Q: The target is FliE, a flagellar hook-basal body protein from Rhizobium meliloti: MIDAIQSVGAFSTIRETEGAGPAPSASLVMPGAGTAAPQAGSFAEVLGNMTTDAIRSMKSAEGTSLQAIRGEANTREVVDAVMSAEQSLQTAIAIRDKVVTAYLEIARMQI

The starting design is an 80-residue minibinder: SRRRRIARRIAAELRRMIRLAARFFDNLDDFFREFRRLVRDGESGDAIERAVRRFDRIATRILDDMTAALIDAKALAARL

Here is the predicted structure of the unmutated complex.
């Protein structure tokens, strides 16, 4: 009985809703706008973590260069700090690219 | 010394990059606030596209400035 219930109810409700086409115009009007919120929430959290990491990395690199001024860091450590700052810049570029791509796509879905 | 002078200049470039990064993320936060407002108010796809284009223009200017600072920092590091 459990297997029969599972097979009967498996995707029937989902397909029934999709096949109910009586709300395709309502779905067309609101689905992108309404459903973007969950992805925007997760996207914002991911970007927030990337922001924190990028800023922390840049501050660490500045700190290393300040140590070199005091003779407390060698040339290799300063070079590594500059390379770390480059990684942070690449993160910011990637964020800009992802935001532009995702949200232009959303904009073009709306008429 | 020359090395200390170069290290000071590198630190200044990195500090400039930190300020620009903060502005980049402020622009990002402003965009998300704007986008939520546009969606809430039922604005058109054209309004959303204008907001994205504005974000992109400002972000690109900031990223170009950060890139210039990084190039200068790398050139200084090569002189060490």
């Amino acid at each position: 009985m459990i297997d029969a219930i599972q097979s009967v109810g498996a995707f029937s409700t989902i397909r029934e809703t999709e096949g109910a086409g009586p709300a395709p115009s309502a779905s067309l009007v609101m689905p992108g706008a309404g459903t973007a919120a969950p992805q925007a929430g997760s996207f914002a959290e991911v970007l927030g973590n990337m922001t924190t990491d990028a800023i922390r990395s840049m501050k660490s690199a500045e700190g290393t260069s300040l140590q070199a001024i005091r003779g407390e860091a060698n040339t290799r450590e300063v070079v590594d700090a500059v390379m770390s700052a480059e990684q942070s810049l690449q993160t910011a570029i990637a964020i800009r690219d992802k935001v532009v791509t995702a949200y232009l796509e959303i904009a073009r879905m709306q008429i | 010394s020359r090395r200390r002078r170069i290290a000071r200049r590198i630190a200044a470039e990195l500090r400039r990059m930190i300020r620009l990064a903060a502005r980049f993320f402020d622009n990002l936060d402003d965009f998300f606030r704007e986008f939520r407002r546009l969606v809430r108010d039922g604005e058109s796809g054209d309004a959303i596209e204008r907001a994205v284009r504005r974000f992109d223009r400002i972000a690109t200017r900031i990223l170009d400035d950060m890139t210039a600072a990084l190039i200068d920092a790398k050139a200084l590091a090569a002189r060490l």

Where does it sit?

A: Its two helices lie along a helical, largely nonpolar surface of FliE, running roughly from L47 to A107 and punctuated by charged residues such as E62, E86 and R96. All structures and binding effects here are computed and would need experimental confirmation.

Q: What does the binder mutant I18→F + L63→V + K74→L do?

A: It is predicted to weaken binding. The shorter V63 keeps target I93 but no longer reaches A92 or R96, and L74 cannot form lysine's salt bridge to target E86. F18 trades target E62 for I55. Lost packing and charge pairing are plausible costs, though their effects cannot be separated.

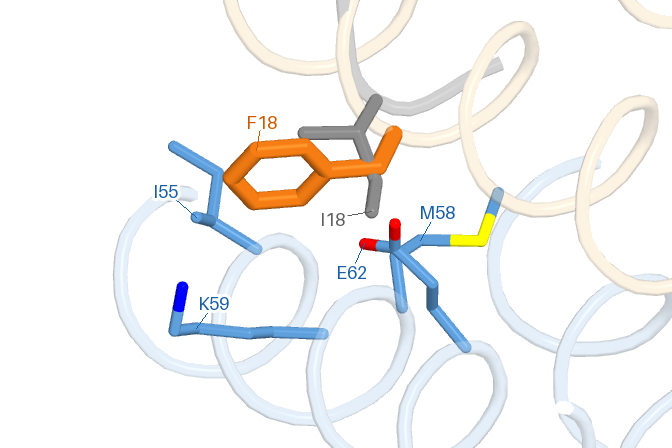
Binder I18→F beside target I55, M58, K59 and E62, with the old side chain gray, the new one orange and target residues blue. Dashes in these pictures mark polar contacts in a single prediction; only those that persist from model to model count as bonds in the text.

Q: And G45→Q + V52→M + L70→N?

A: This mutant ranks slightly lower than the start. Q45 adds a hydrogen bond to the backbone of target A107, while M52 and N70 keep their predecessors' partners. Elsewhere, binder F32 and F35 lose contact with target L47 and I106, respectively, which may offset that gain.

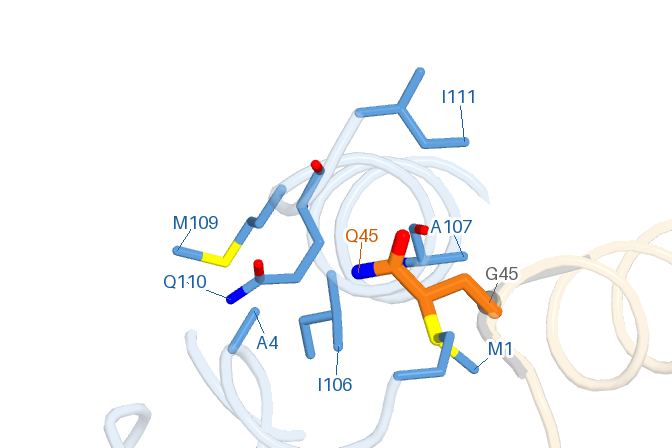
Binder G45→Q with target residues including M1, A107 and Q110.

Q: How about R3→K + L14→F + F32→Q?

A: Predicted binding is weaker. K3 loses arginine's hydrogen bond to target T75. Q32 hydrogen-bonds to target Y103 but gives up the ring's packing against it and L47, probably a poor exchange on a nonpolar patch. F14 reaches more of the target, adding M58, V82 and A85, but extra contact need not mean a better fit.

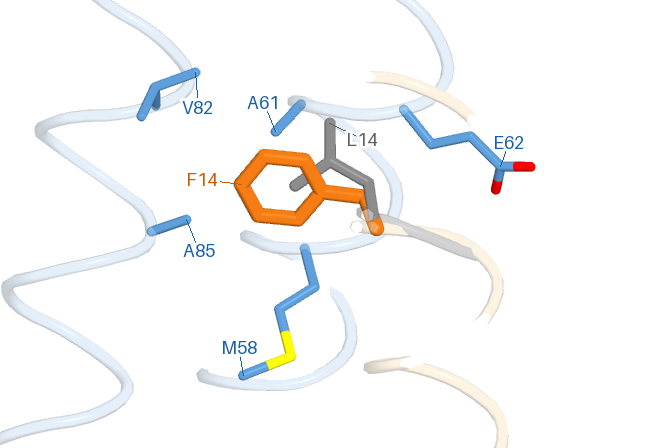
Binder L14→F among target M58, A61, E62, V82 and A85.

Q: What happens with R15→H + E49→F + A73→I?

A: They are predicted to be tolerated, and the start remains the running best. H15 replaces a salt bridge to target E62 with a hydrogen bond. F49 still rests against target L104, and I73 against target V82, so the added nonpolar bulk finds no new partners.

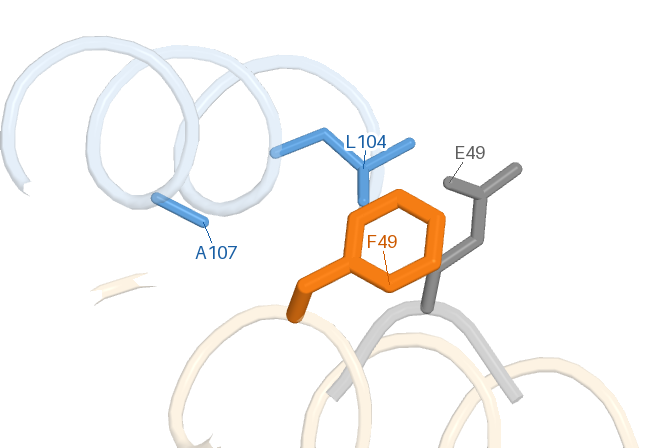
Binder E49→F near target L104 and A107.

Q: What about L14→I + I18→V + L70→S?

A: This is predicted to strengthen binding and becomes the running best. I14 keeps target A61 and exchanges E62 for S65, A81 and V82. The smaller V18 retains target M58 and E62, while S70 hydrogen-bonds to target E86 where leucine only packed. Compact branched side chains may suit 14 and 18, and a hydroxyl can complement a carboxylate, but the binder also shifts, so no mutation earns the credit alone.

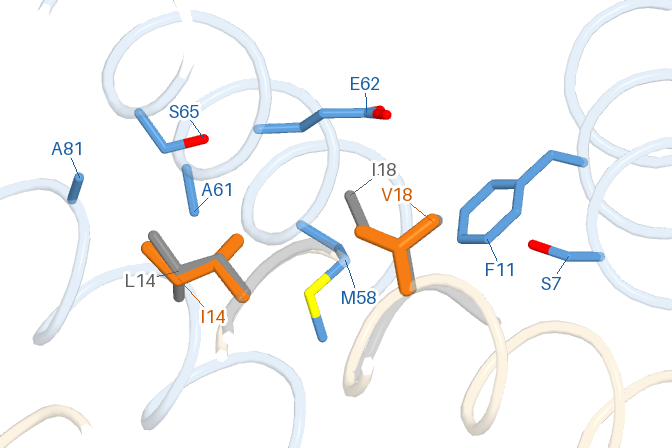
Binder L14→I + I18→V with target residues including M58, A61, E62, S65 and A81.

Q: On that background, what does V18→I + R19→E + F35→G do?

A: It comes out behind in the prediction. G35 removes the ring that lay against target Y103 and I106, and glycine also tends to destabilize helices, making it a likely cause. I18 still meets target M58 and E62, and binder position 19 has no consistent partner before or after.

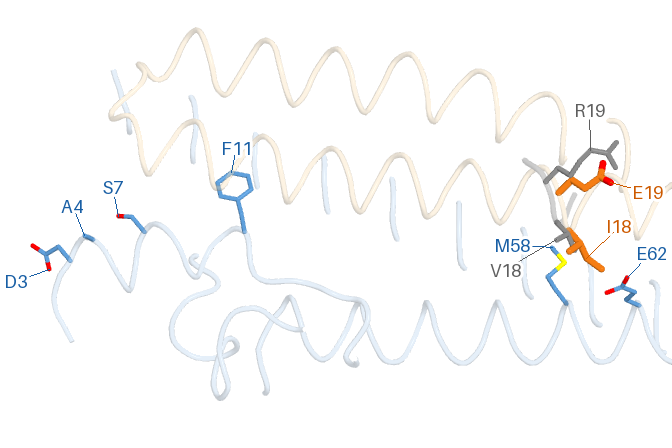
Binder V18→I + R19→E with target residues including F11, M58 and E62.

Q: And A21→G + L38→A + R53→Y?

A: Predicted binding is essentially unchanged, so these are not kept. G21 largely withdraws from target M58, and binder position 38 stays off the interface. Y53 replaces an arginine close to the likewise positive target R108 and hydrogen-bonds to it. That gain and the lost packing may cancel.

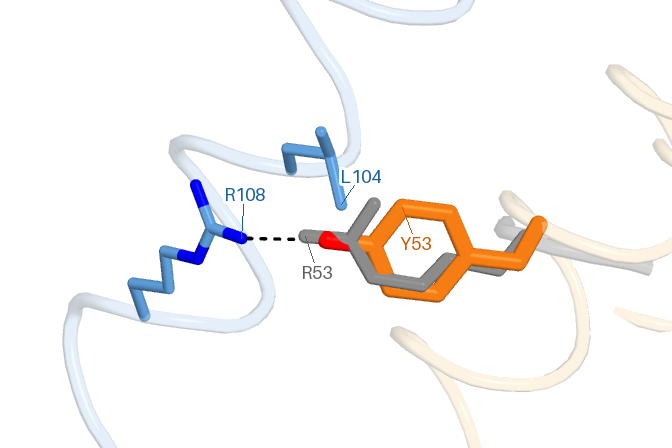
Binder R53→Y beside target L104 and R108.

Q: How does F25→A + F35→Y + S70→R fare?

A: It ranks about level with the running best, which stays. A25 gives up packing against target T51 and I95. In a shifted pose, Y35 keeps target Y103 and reaches P38 and Q39, while R70 forms a salt bridge with target E86, possibly compensating.

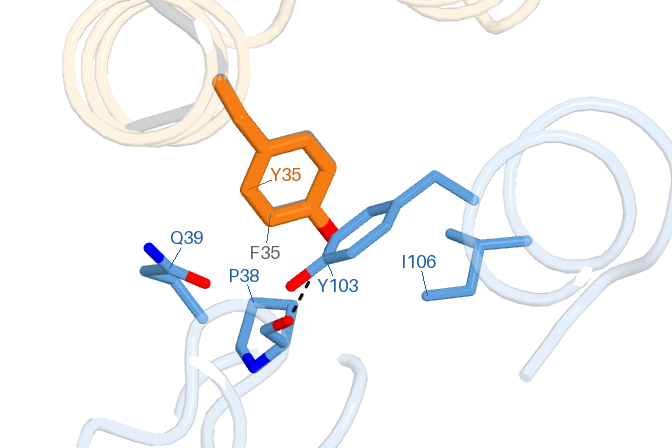
Binder F35→Y with target P38, Q39, Y103 and I106.

Q: What about A21→L + A22→E + T67→I?

A: These are predicted to be tolerated, without a gain to carry forward. L21 meets target M58 just as alanine did, E22 loses alanine's contact with target F11, and I67 settles against target L89. Extra bulk seems to fit here without clearly helping.

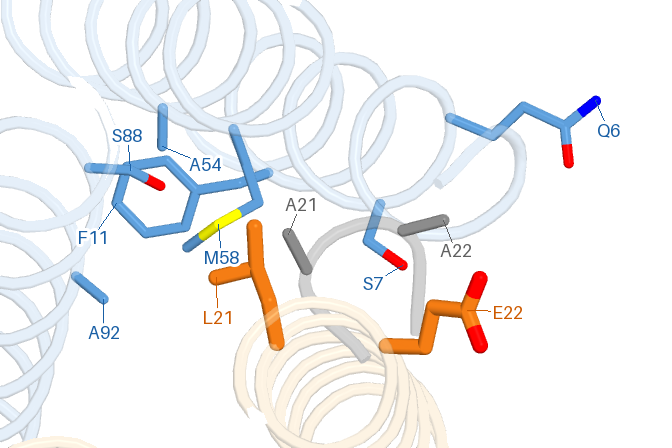
Binder A21→L + A22→E with target residues including F11, A54 and M58.

Q: And A7→I + V18→L + K74→R?

A: The mutant ranks slightly lower. I7 gains packing against target A68 and V78, and L18 keeps target M58 and E62. R74 preserves the salt bridge to target E86 but leaves V82, and binder S70 loses its hydrogen bond to that glutamate. These losses may outweigh the new packing.

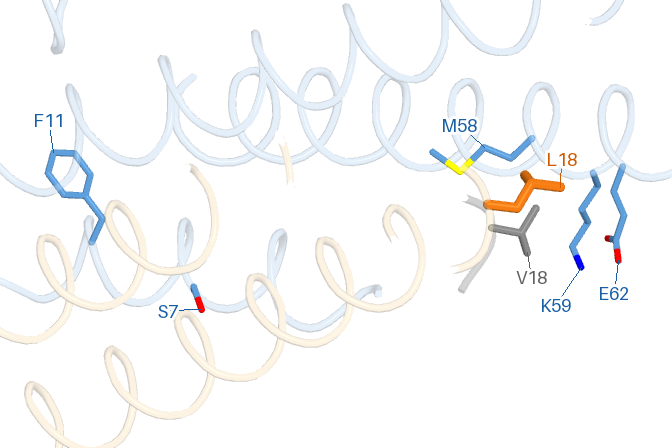
Binder V18→L near target S7, F11, M58, K59 and E62.

Q: What does R3→Y + A22→E + F35→Y do?

A: It comes out slightly ahead in the prediction and becomes the running best. Y3 exchanges the hydrogen bond to target T75 for bonds to the target backbone at A73 and N74. With the pose shifted, E22 pairs with target K59, and Y35 keeps the aromatic contact with target Y103 and I106. Both E22 and Y35 appeared in neutral mutants, so any benefit from them may depend on context.

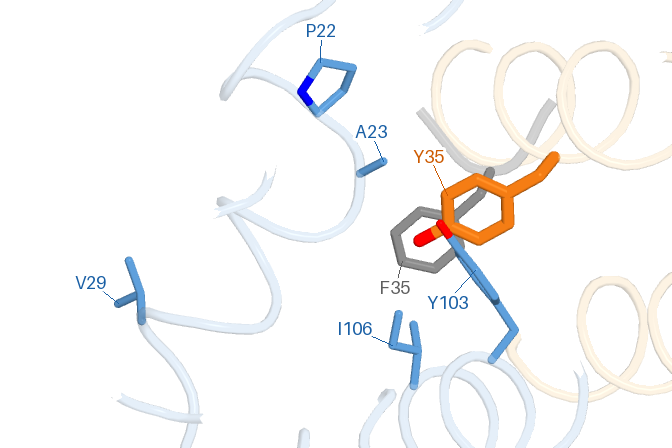
Binder F35→Y with target residues including Y103 and I106.

Q: From there, what about V18→I + Y35→G + F55→Y?

A: The combination is predicted to be damaging. I18 and Y55 keep the same partners, whereas G35 loses target Y103 and I106. This again suggests that the ring at 35 matters, although both glycine mutants also carry V18→I.

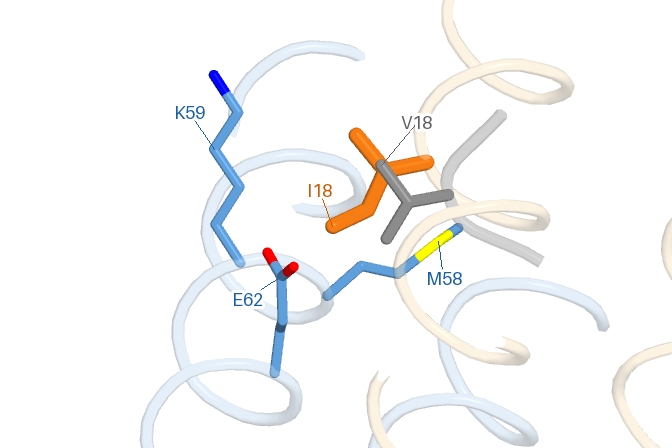
Binder V18→I beside target M58, K59 and E62.

Q: How about R36→E + E49→R + T60→D?

A: The ranking hardly moves, and the running best stands. D60 turns a hydrogen bond with target R96 into a salt bridge, but E36 loses arginine's contacts with target I14 and T17. R49 lies against target L104, as glutamate and phenylalanine did, suggesting a permissive position.

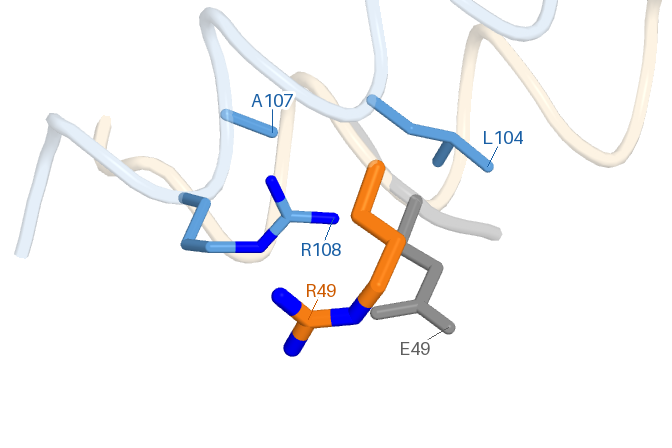
Binder E49→R near target L104, A107 and R108.

Q: And A11→M + F31→Y + G45→N?

A: Predicted binding is weaker. M11 adds target E62 and L66, Y31 keeps target V99 and Y103, and N45 hydrogen-bonds to the backbone of target M109. Those contacts do not explain the drop. Binder I14, M17 and V18 each lose some packing, so the larger residue at 11 may be displacing its helix.

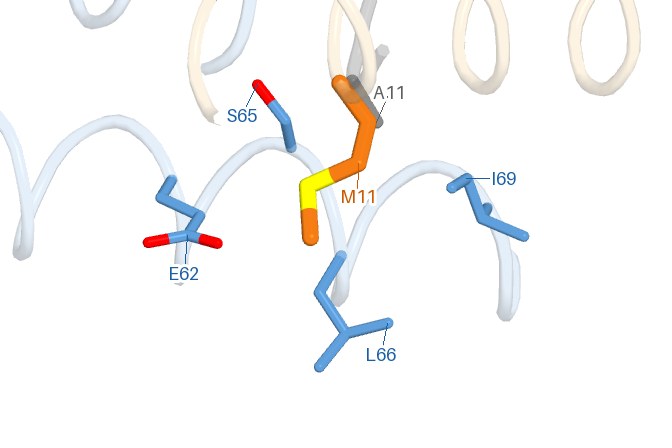
Binder A11→M among target E62, S65, L66 and I69.

Q: What happens with D56→L + A73→D + L80→Q?

A: It ranks far lower, and the binder cannot be placed reliably, so only the old contacts offer clues. D56 formed a salt bridge with target R96, A73 sat against target V82, and L80 covered target T75 and V78. Removing that charge pair while bringing polar groups to nonpolar contacts could disrupt widely separated parts of the interface.

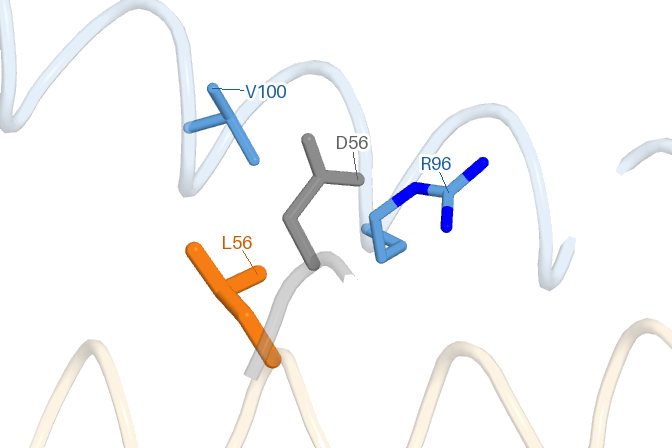
Binder D56→L with target R96 and V100.

Q: What about A7→L + F25→A + T60→D?

A: This is predicted to be advantageous and becomes the running best. L7 keeps target A68 and I69 and extends to V78, while D60 forms a salt bridge with target R96. A25 gives up most of the ring's packing, though neighboring binder F24 picks up target T51. F25→A and T60→D each appeared in neutral mutants, which makes L7 a plausible contributor without isolating it. Isoleucine at 7 also reached target V78 in a slightly lower-ranked mutant, so that contact guarantees nothing.

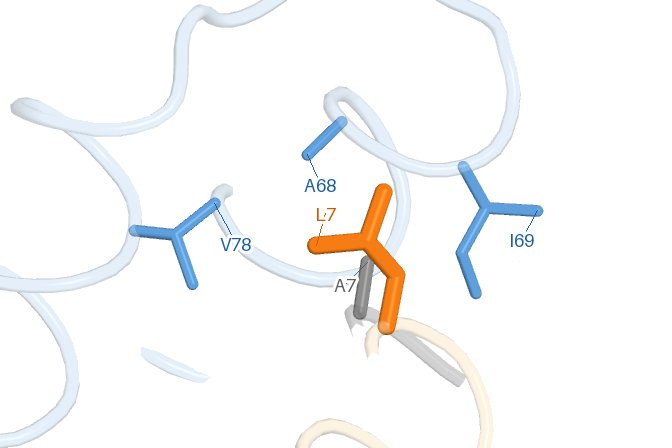
Binder A7→L beside target A68, I69 and V78.

Q: Which design ranks highest overall?

A: The one carrying R3→Y + A7→L + L14→I + I18→V + A22→E + F25→A + F35→Y + T60→D + L70→S. It ranks far higher than the start and has a confidently predicted interface: SRYRRILRRIAAEIRRMVRLAERFADNLDDFFREYRRLVRDGESGDAIERAVRRFDRIADRILDDMTAASIDAKALAARL

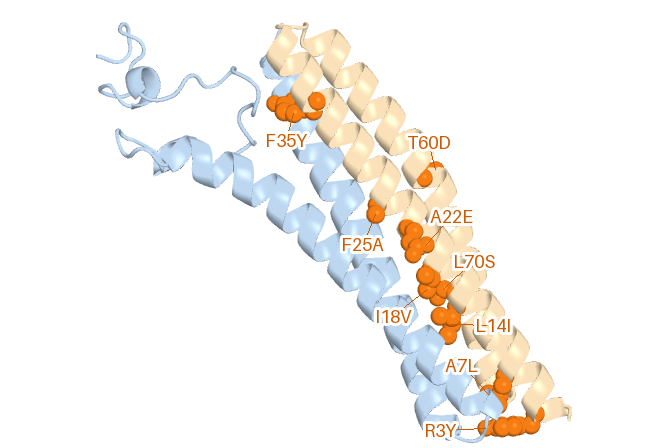
The final complex, with the target pale blue, the binder pale orange and side chains that differ from the start as orange spheres.

Q: So what does this target want from a binder?

A: The predictions favor a long nonpolar face with side chains sized to each patch, though every preference is inferred from combined mutations. On the binder's first helix, that means leucine at 7 against target A68, I69 and V78, a small residue at 11, and compact branched residues at 14 and 18 near target A61 and M58. Aromatic rings at binder 24, 31, 32 and 35 cover target I95, V99, L47, Y103 and I106, while the ring at 25 appears dispensable. From the second helix onward, binder V52, F55, L63, M66, A73 and L80 continue the nonpolar face.

They also favor complementary charges alongside it: binder R15 with target E62, binder E22 with target K59, binder D56 and D60 with target R96, and binder K74 with target E86. They disfavor combinations that put bulky residues at 11, 14 or 18, remove the rings at 32 or 35, replace the charges at 56 or 74 with leucine, or make 73 and 80 polar.